# Mutating a minibinder against a PaaI family thioesterase

The target is a PaaI family thioesterase from Pseudomonadota.

Target sequence: MVKMTIEEMAGYLDEVFPQVDGMFGIDRIDDELVVMRLLNHDRHLRPGGTVSGPAMFSLADVVAYVAVLAHVGREALAVTTHCSIDFMRKPEAGVDLLAEGRVLKMGRALAVIDVLLFSEGNRQPVAHASLTYSIPPKRTERAAG

Starting binder: MFEIYFASLEEQKEFYKKLDKVWEKLFGDDEDDYSPEDSKKFNKEANKLIELAKKGKLEEFKN

Folding the sequences together gives this model.
């Protein structure tokens, strides 16, 4: 079951990641899917108005992180340990980039997240990513004893 | 990833600056469909960057 609403997650990201203010939007958080977007602002675009691979990587990483936090709660210290991204198509200029993150595995120490990226309005994926997160246990803190 | 293990904004900027250089080498002026082989090369370098960032050693990355 997800533990955070969109509003709670957005507030948390503003608190811990002020450096990304204005970059991302959160469209959906539920048990099956997290949907986020990279907002189409001039500062995020390459010359010519297209979204770069690092920007696609960044969006995939943040949507996967949000998917982990939505399941384990805001106090989790999830750390990316591996990313595999397959760039398929050049993203369309002038529209937001969307990412759909699904938890494939939520283990005690590891989470695996699958992400598909799209230009808004086009359902042919521009990229597919698999991200693995380490979730460091706080020894006995969850057990309180 | 974003927050926790870029302990500062400076480290995050340095990570993405280096990642952007990797992207430009592999995909710079490519206007066609992207190559799976270039994605594999990107991932190899991105994962090296991730490991260096976790150790606070981004300067050691050779692009």
């Amino acid at each position: 079951m997800v533990k955070m609403t969109i509003e709670e997650m957005a507030g948390y990201l503003d608190e811990v990641f002020p450096q990304v203010d204005g970059m991302f939007g959160i469209d959906r958080i539920d048990d099956e899917l997290v949907v986020m977007r990279l907002l189409n602002h001039d500062r995020h675009l390459r010359p010519g108005g297209t979204v770069s691979g690092p920007a696609m990587f960044s969006l995939a990483d943040v949507v996967a992180y949000v998917a982990v936090l939505a399941h384990v709660g805001r106090e989790a210290l999830a750390v990316t340990t591996h990313c595999s991204i397959d760039f398929m198509r050049k993203p369309e200029a002038g529209v937001d980039l969307l990412a759909e993150g699904r938890v494939l595995k939520m283990g005690r120490a590891l989470a695996v997240i699958d992400v598909l990226l799209f230009s808004e309005g086009n359902r042919q994926p521009v990229a597919h990513a698999s991200l693995t997160y380490s979730i460091p246990p706080k020894r006995t803190e969850r057990a309180a004893g | 990833m974003f927050e926790i293990y870029f302990a500062s904004l400076e480290e995050q900027k340095e990570f993405y600056k280096k990642l952007d250089k990797v992207w430009e080498k592999l995909f710079g002026d490519d206007e066609d469909d992207y190559s799976p082989e270039d994605s594999k090369k990107f991932n190899k370098e991105a994962n090296k960057l991730i490991e260096l960032a976790k150790k606070g050693k981004l300067e050691e990355f050779k692009n």

All structures and binding effects here are computed, not measured.

## Step 1: E51D

Binder E51, in helix 2, only grazes target T81. Would E51D make the complex more or less stable?

Prediction: About equally stable. The shorter aspartate finds no lasting partner, and probably little was there to lose. The starting design remains the template, the best binder so far.

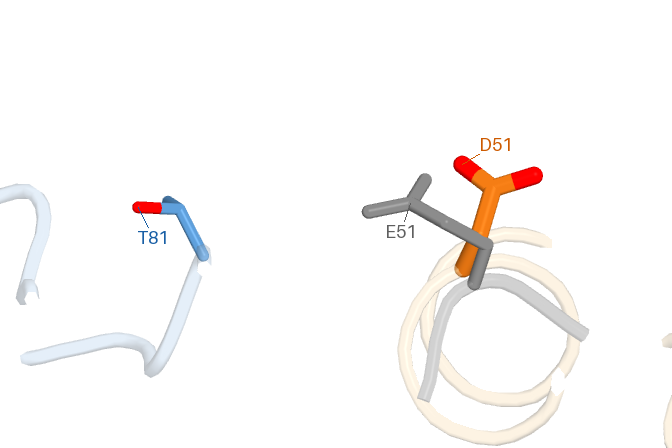
E51D near target T81, with the old side chain gray, the new one orange and target residues blue. Dashes in these pictures mark polar contacts in a single prediction; some don't hold up in repeat predictions, and the text doesn't count them.

## Step 2: N43S

Binder N43, in helix 2, lies against target S84 and I85 and hydrogen-bonds to the I85 backbone. Does N43S tighten or loosen binding?

Prediction: Tightened, by the look of it. Serine keeps the hydrogen bond, and binder N47 gains contact with target H82. A smaller polar group may let the helix settle against this strand. N43S joins the template.

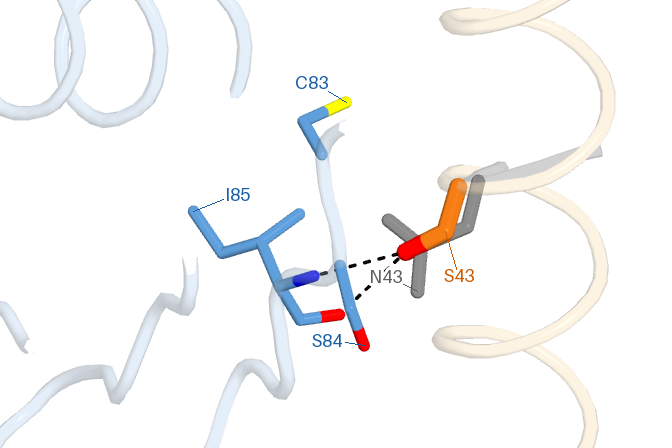
N43S beside target C83, S84 and I85.

## Step 3: E31D/D33V/S39G

In the binder's middle loop, E31 brushes target K90 and D33 has no regular partner. Binder S39, in helix 2, touches target D86 and hydrogen-bonds to the F87 backbone. Would one anticipate weaker binding from E31D/D33V/S39G?

Prediction: Yes, much weaker. D31 forms a salt bridge with target K90, but the binder shifts, and its F27 and Y34 leave target F87. Glycine loses the hydrogen bond and may loosen the helix, though no mutation can be singled out. The template stays.

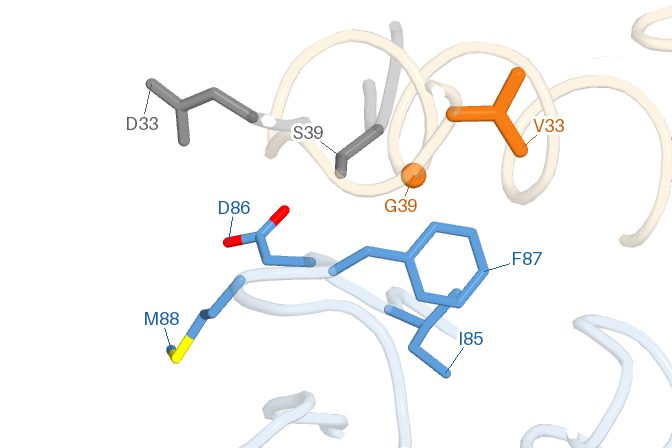
S39G and D33V near target I85, D86, F87 and M88.

## Step 4: D20M

Binder D20, in helix 1, lightly touches target P54. Is binding stronger or weaker with D20M?

Prediction: Neither; about equal. Methionine rests against target S52 and P54, but the added contact brings no evident gain, and the template keeps D20.

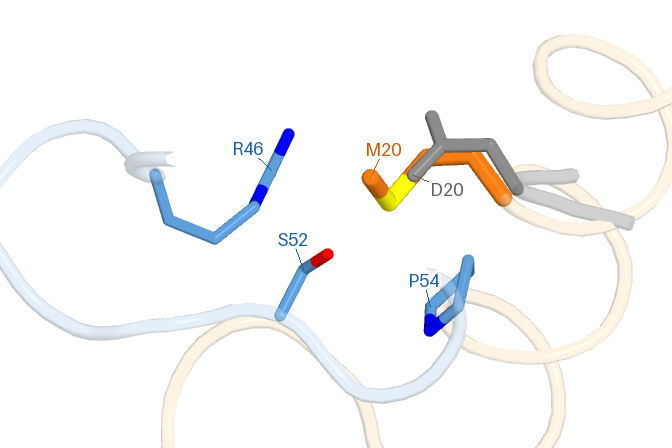
D20M near target R46, S52 and P54.

## Step 5: F42I/I50L/E51N

In binder helix 2, F42 sits against target I85 and F87, I50 skims target F57, T80 and C83, and E51 grazes target T81. Is the binder improved by F42I/I50L/E51N?

Prediction: It appears not; binding worsens sharply. The variant cannot be placed reliably on the target. Losing the aromatic ring is a plausible cause, but the mutations are not separated here. None is kept.

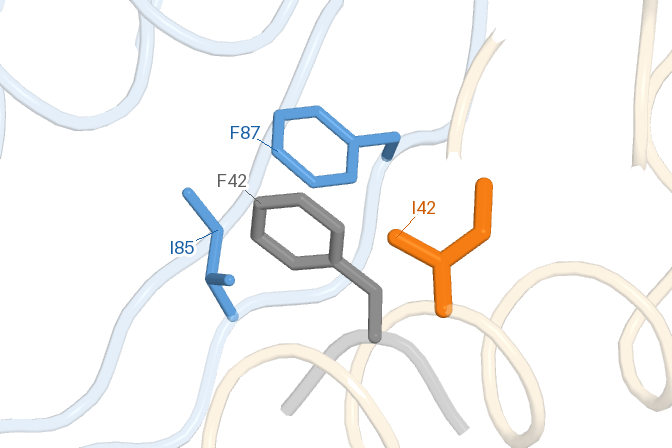
F42I beside target I85 and F87.

## Step 6: W23T

Binder W23, in helix 1, covers target G53, P54 and F87. Would W23T make the complex more or less stable?

Prediction: Much less stable. No trustworthy binding arrangement emerges. Threonine is probably too small to replace the broad ring that bridges a target helix and strand. W23 stays.

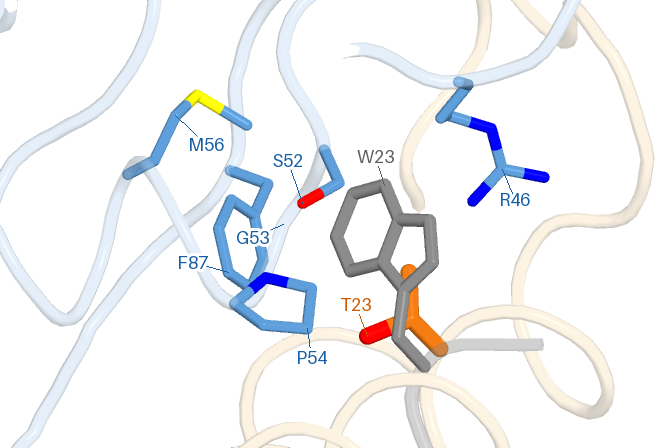
W23T among target R46, S52, G53, P54, M56 and F87.

## Step 7: F42Q

Binder F42 contacts the hydrophobic target residues I85 and F87. Does F42Q tighten or loosen binding?

Prediction: Greatly loosened, by the look of it. The binder's placement becomes uncertain. Polar glutamine likely suits this patch poorly, and the result with isoleucine in step 5 hints that ring size or shape matters too. F42 stays.

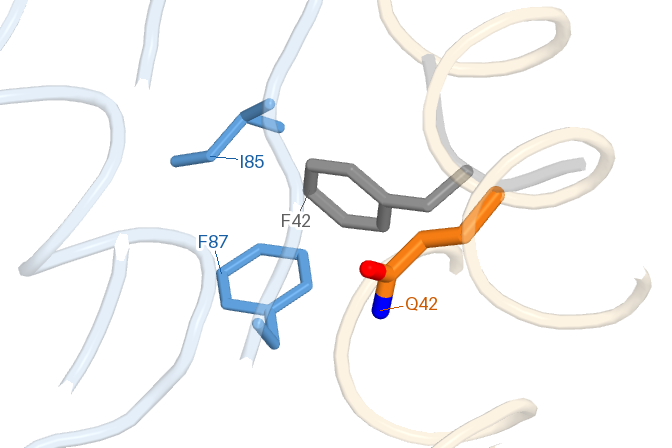
F42Q near target I85 and F87, with the variant overlaid on the template's pose.

## Step 8: Y34D

Binder Y34, in the middle loop, stretches along target F87, M88, R89 and K90. Would one anticipate weaker binding from Y34D?

Prediction: Yes, weaker. Aspartate only brushes target F87 and M88. Even with positive residues nearby, its charge apparently cannot replace the ring's broad surface. Y34 stays.

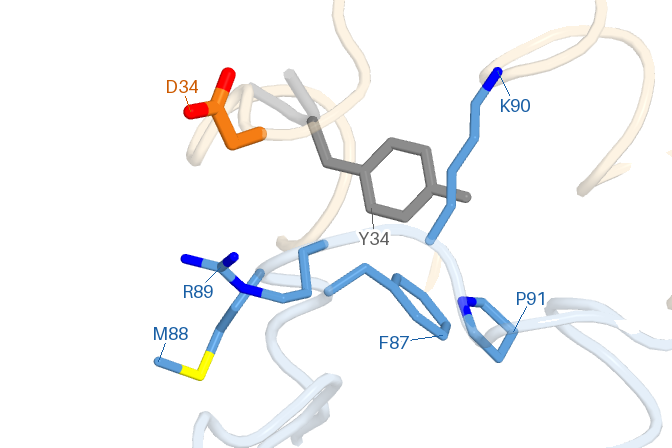
Y34D beside target F87, M88, R89, K90 and P91.

## Step 9: K54H

Binder K54, in helix 2, hydrogen-bonds to the target's T80 backbone. Is binding stronger or weaker with K54H?

Prediction: Neither; about equal. Histidine keeps that bond and meets target V79, while binder M1 loses target Y65 and V79. These changes may cancel, and the template is unchanged.

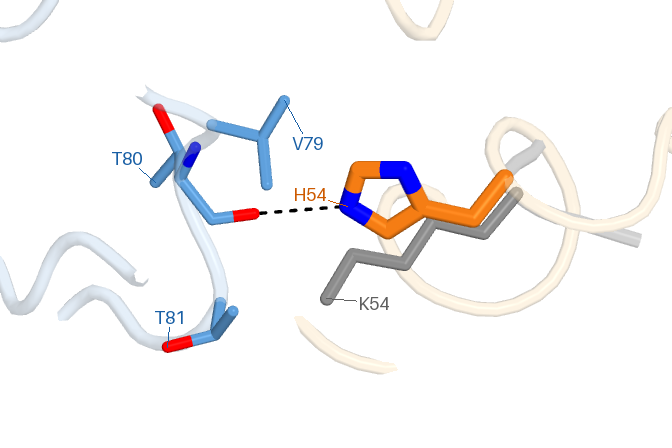
K54H near target V79, T80 and T81.

## Step 10: M1K

Binder M1, at the tip of the N-terminal loop, nestles among target Y65, A78, V79 and Y133. Is the binder improved by M1K?

Prediction: It appears not; little changes. Lysine holds no persistent contact, which suggests that methionine's contacts contribute little in this template. M1 is retained.

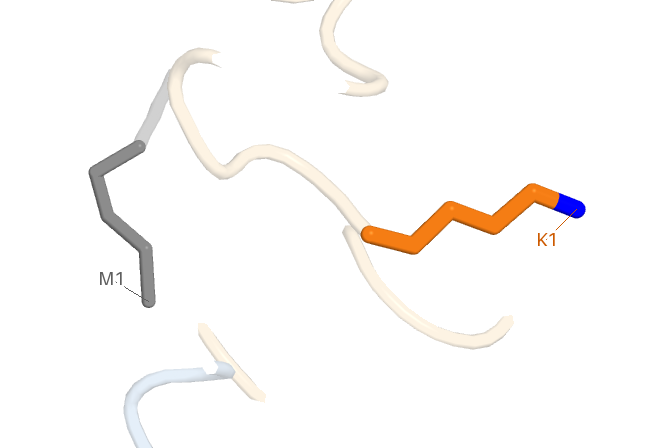
M1K, with the old binder overlaid on the new pose and no target residue close enough to draw.

## Step 11: F2I

Binder F2, in the same loop, leans on target F17 and V62. Would F2I make the complex more or less stable?

Prediction: More stable. I2 touches target D61, and its backbone hydrogen-bonds to target D61 and T80. Binder M1 takes over target F17 and V62 and pairs backbones with target A78. The smaller side chain seems to let the terminus reseat itself. F2I joins the template.

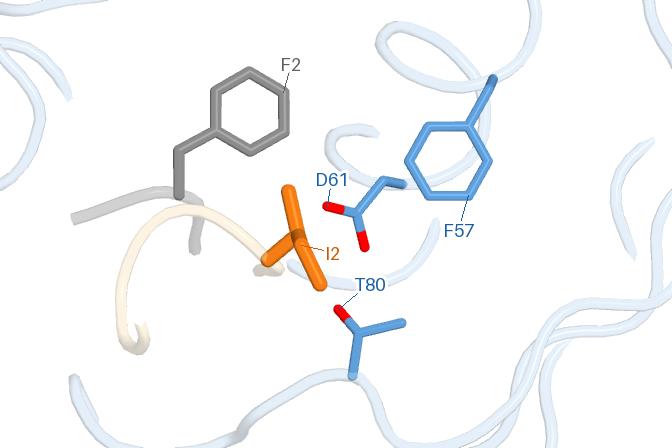
F2I near target F57, D61 and T80, with the old binder overlaid on the new pose.

## Step 12: I4A

Binder I4, also in this loop, contacts target F17, L77 and V79. Does I4A tighten or loosen binding?

Prediction: Seemingly neither. Alanine still reaches target F17 and V79, so the extra bulk and the L77 contact look dispensable. The template keeps I4.

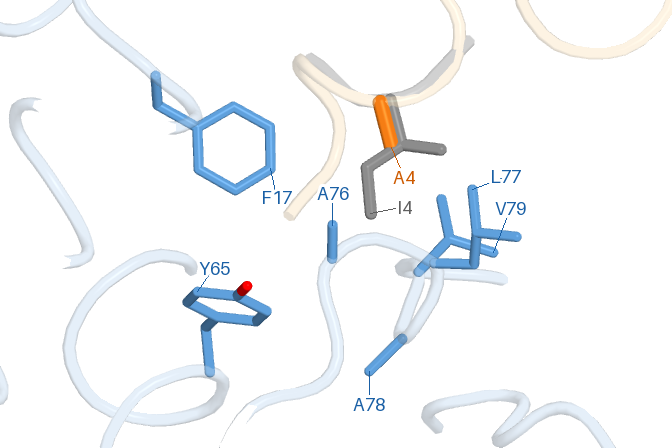
I4A among target F17, Y65, A76, L77, A78 and V79.

## Step 13: M1L/E3D/I50A

Binder M1 now touches target F17, V62 and Y65, with backbone bonds to A78 and T80. Binder E3 meets target F17 and Q19, close to the similarly charged D61. Binder I50 rests on target F57, T80 and T81. Would one anticipate weaker binding from M1L/E3D/I50A?

Prediction: Yes, much weaker. L1 keeps only the bond to target T80, D3 loses its packing but remains near target D61, and A50 falls out of contact. The combined loss of packing is the likely cause, though each mutation's share is unknown. The template stays.

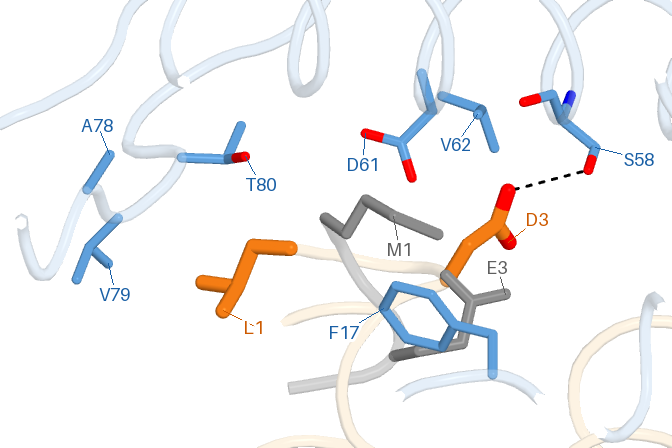
M1L and E3D near target F17, S58, D61, V62, A78, V79 and T80.

## Step 14: D20M/D30S/A46L

In this template, binder D20 touches target P54 and forms a salt bridge with target R46. Binder D30 in the middle loop and A46 in helix 2 have no regular partners. Is binding stronger or weaker with D20M/D30S/A46L?

Prediction: Stronger. M20 gives up the salt bridge and lies against target S52 and P54. The S30 backbone hydrogen-bonds to target K90, and L46 reaches target F57 and C83. Leucine may fill a hydrophobic gap, and D20M alone was neutral on an earlier template, but the credit cannot be divided. All three join the template.

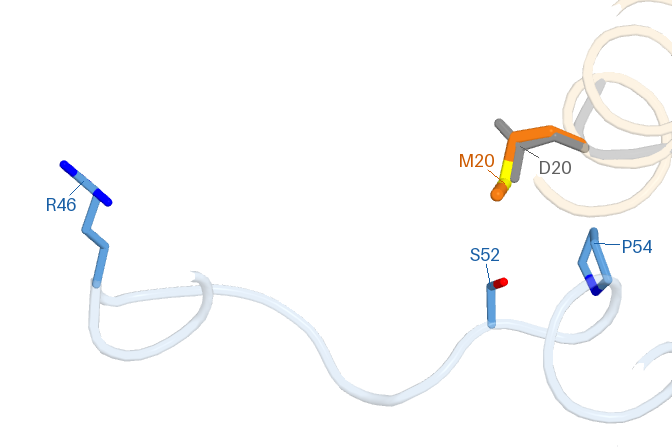
D20M near target R46, S52 and P54.

## Step 15: L46V

Binder L46 contacts target F57 and C83. Is the binder improved by L46V?

Prediction: It appears not; binding is about the same. Valine keeps target F57 and loses C83, suggesting that the longer reach is optional. L46 stays.

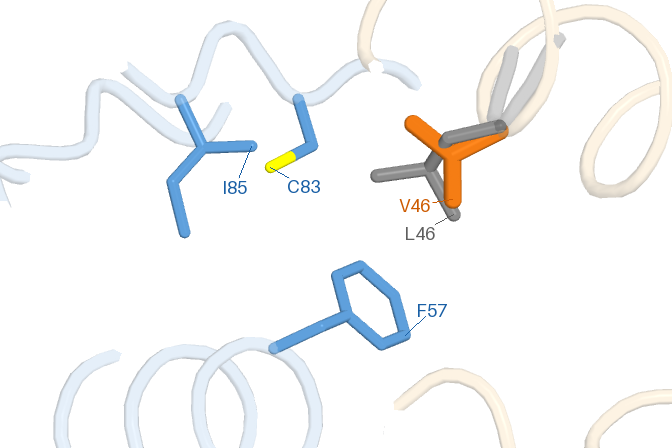
L46V beside target F57, C83 and I85.

## Step 16: L9I/F15L/L46Y

In binder helix 1, L9 touches target Q19 and F15 touches target F57. Binder L46 meets target F57 and C83. Would L9I/F15L/L46Y make the complex more or less stable?

Prediction: Much less stable. I9 keeps its contact, L15 loses target F57, and Y46 adds a hydrogen bond to target D61. The binder shifts, breaking its N-terminal backbone bonds from M1 to target A78 and from I2 to target T80. Crowding by tyrosine, loss of the F15 ring, or both could be responsible. The template stays.

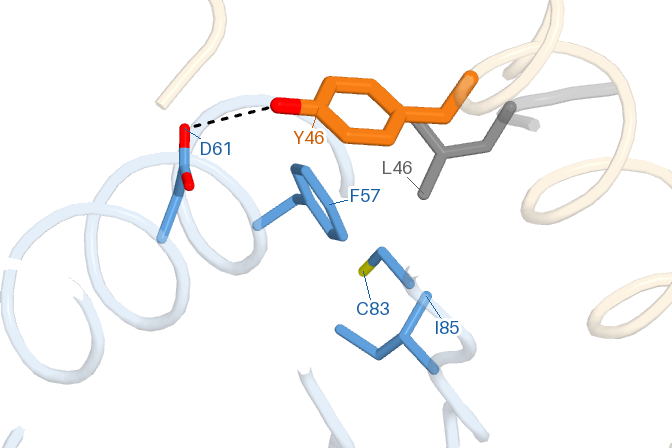
L46Y among target F57, D61, C83 and I85.

## The resulting design

The best design comes from step 14 and carries F2I/D20M/D30S/N43S/A46L. It has a confidently modelled interface and is predicted to bind far better than the starting binder.

Final binder: MIEIYFASLEEQKEFYKKLMKVWEKLFGDSEDDYSPEDSKKFSKELNKLIELAKKGKLEEFKN

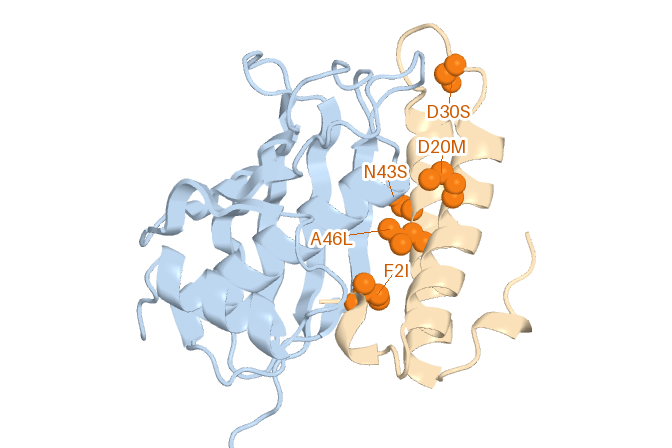
The final complex, with the target pale blue, the binder pale orange and the mutated side chains as orange spheres.

## What this target wants

The predictions favor large aromatic side chains around target F87. Single mutations support binder W23, which also covers target P54; F42, which also meets target I85; and Y34, which extends to target K90.

Around target F57, they favor hydrophobic packing from binder F15, Y16, L19 and position 46, where leucine and valine fare alike. Binder I50 extends this surface to target T80–H82. The evidence for F15 and I50 comes only from combined mutations, and Y16 and L19 are untested.

Hydrogen bonds to the target's strand backbone come from binder S39, S43 and N47, with serine preferred to asparagine at 43. At binder position 2, isoleucine is preferred to phenylalanine, apparently because it lets the terminal backbone bond to the target. Binder positions 4, 51 and 54 tolerate the substitutions tried.

The predictions argue against replacing W23, Y34 or F42 with smaller polar residues, and against stripping several packing contacts at once. They also caution against judging a variant by a new salt bridge or hydrogen bond when the binder shifts and loses its existing contacts.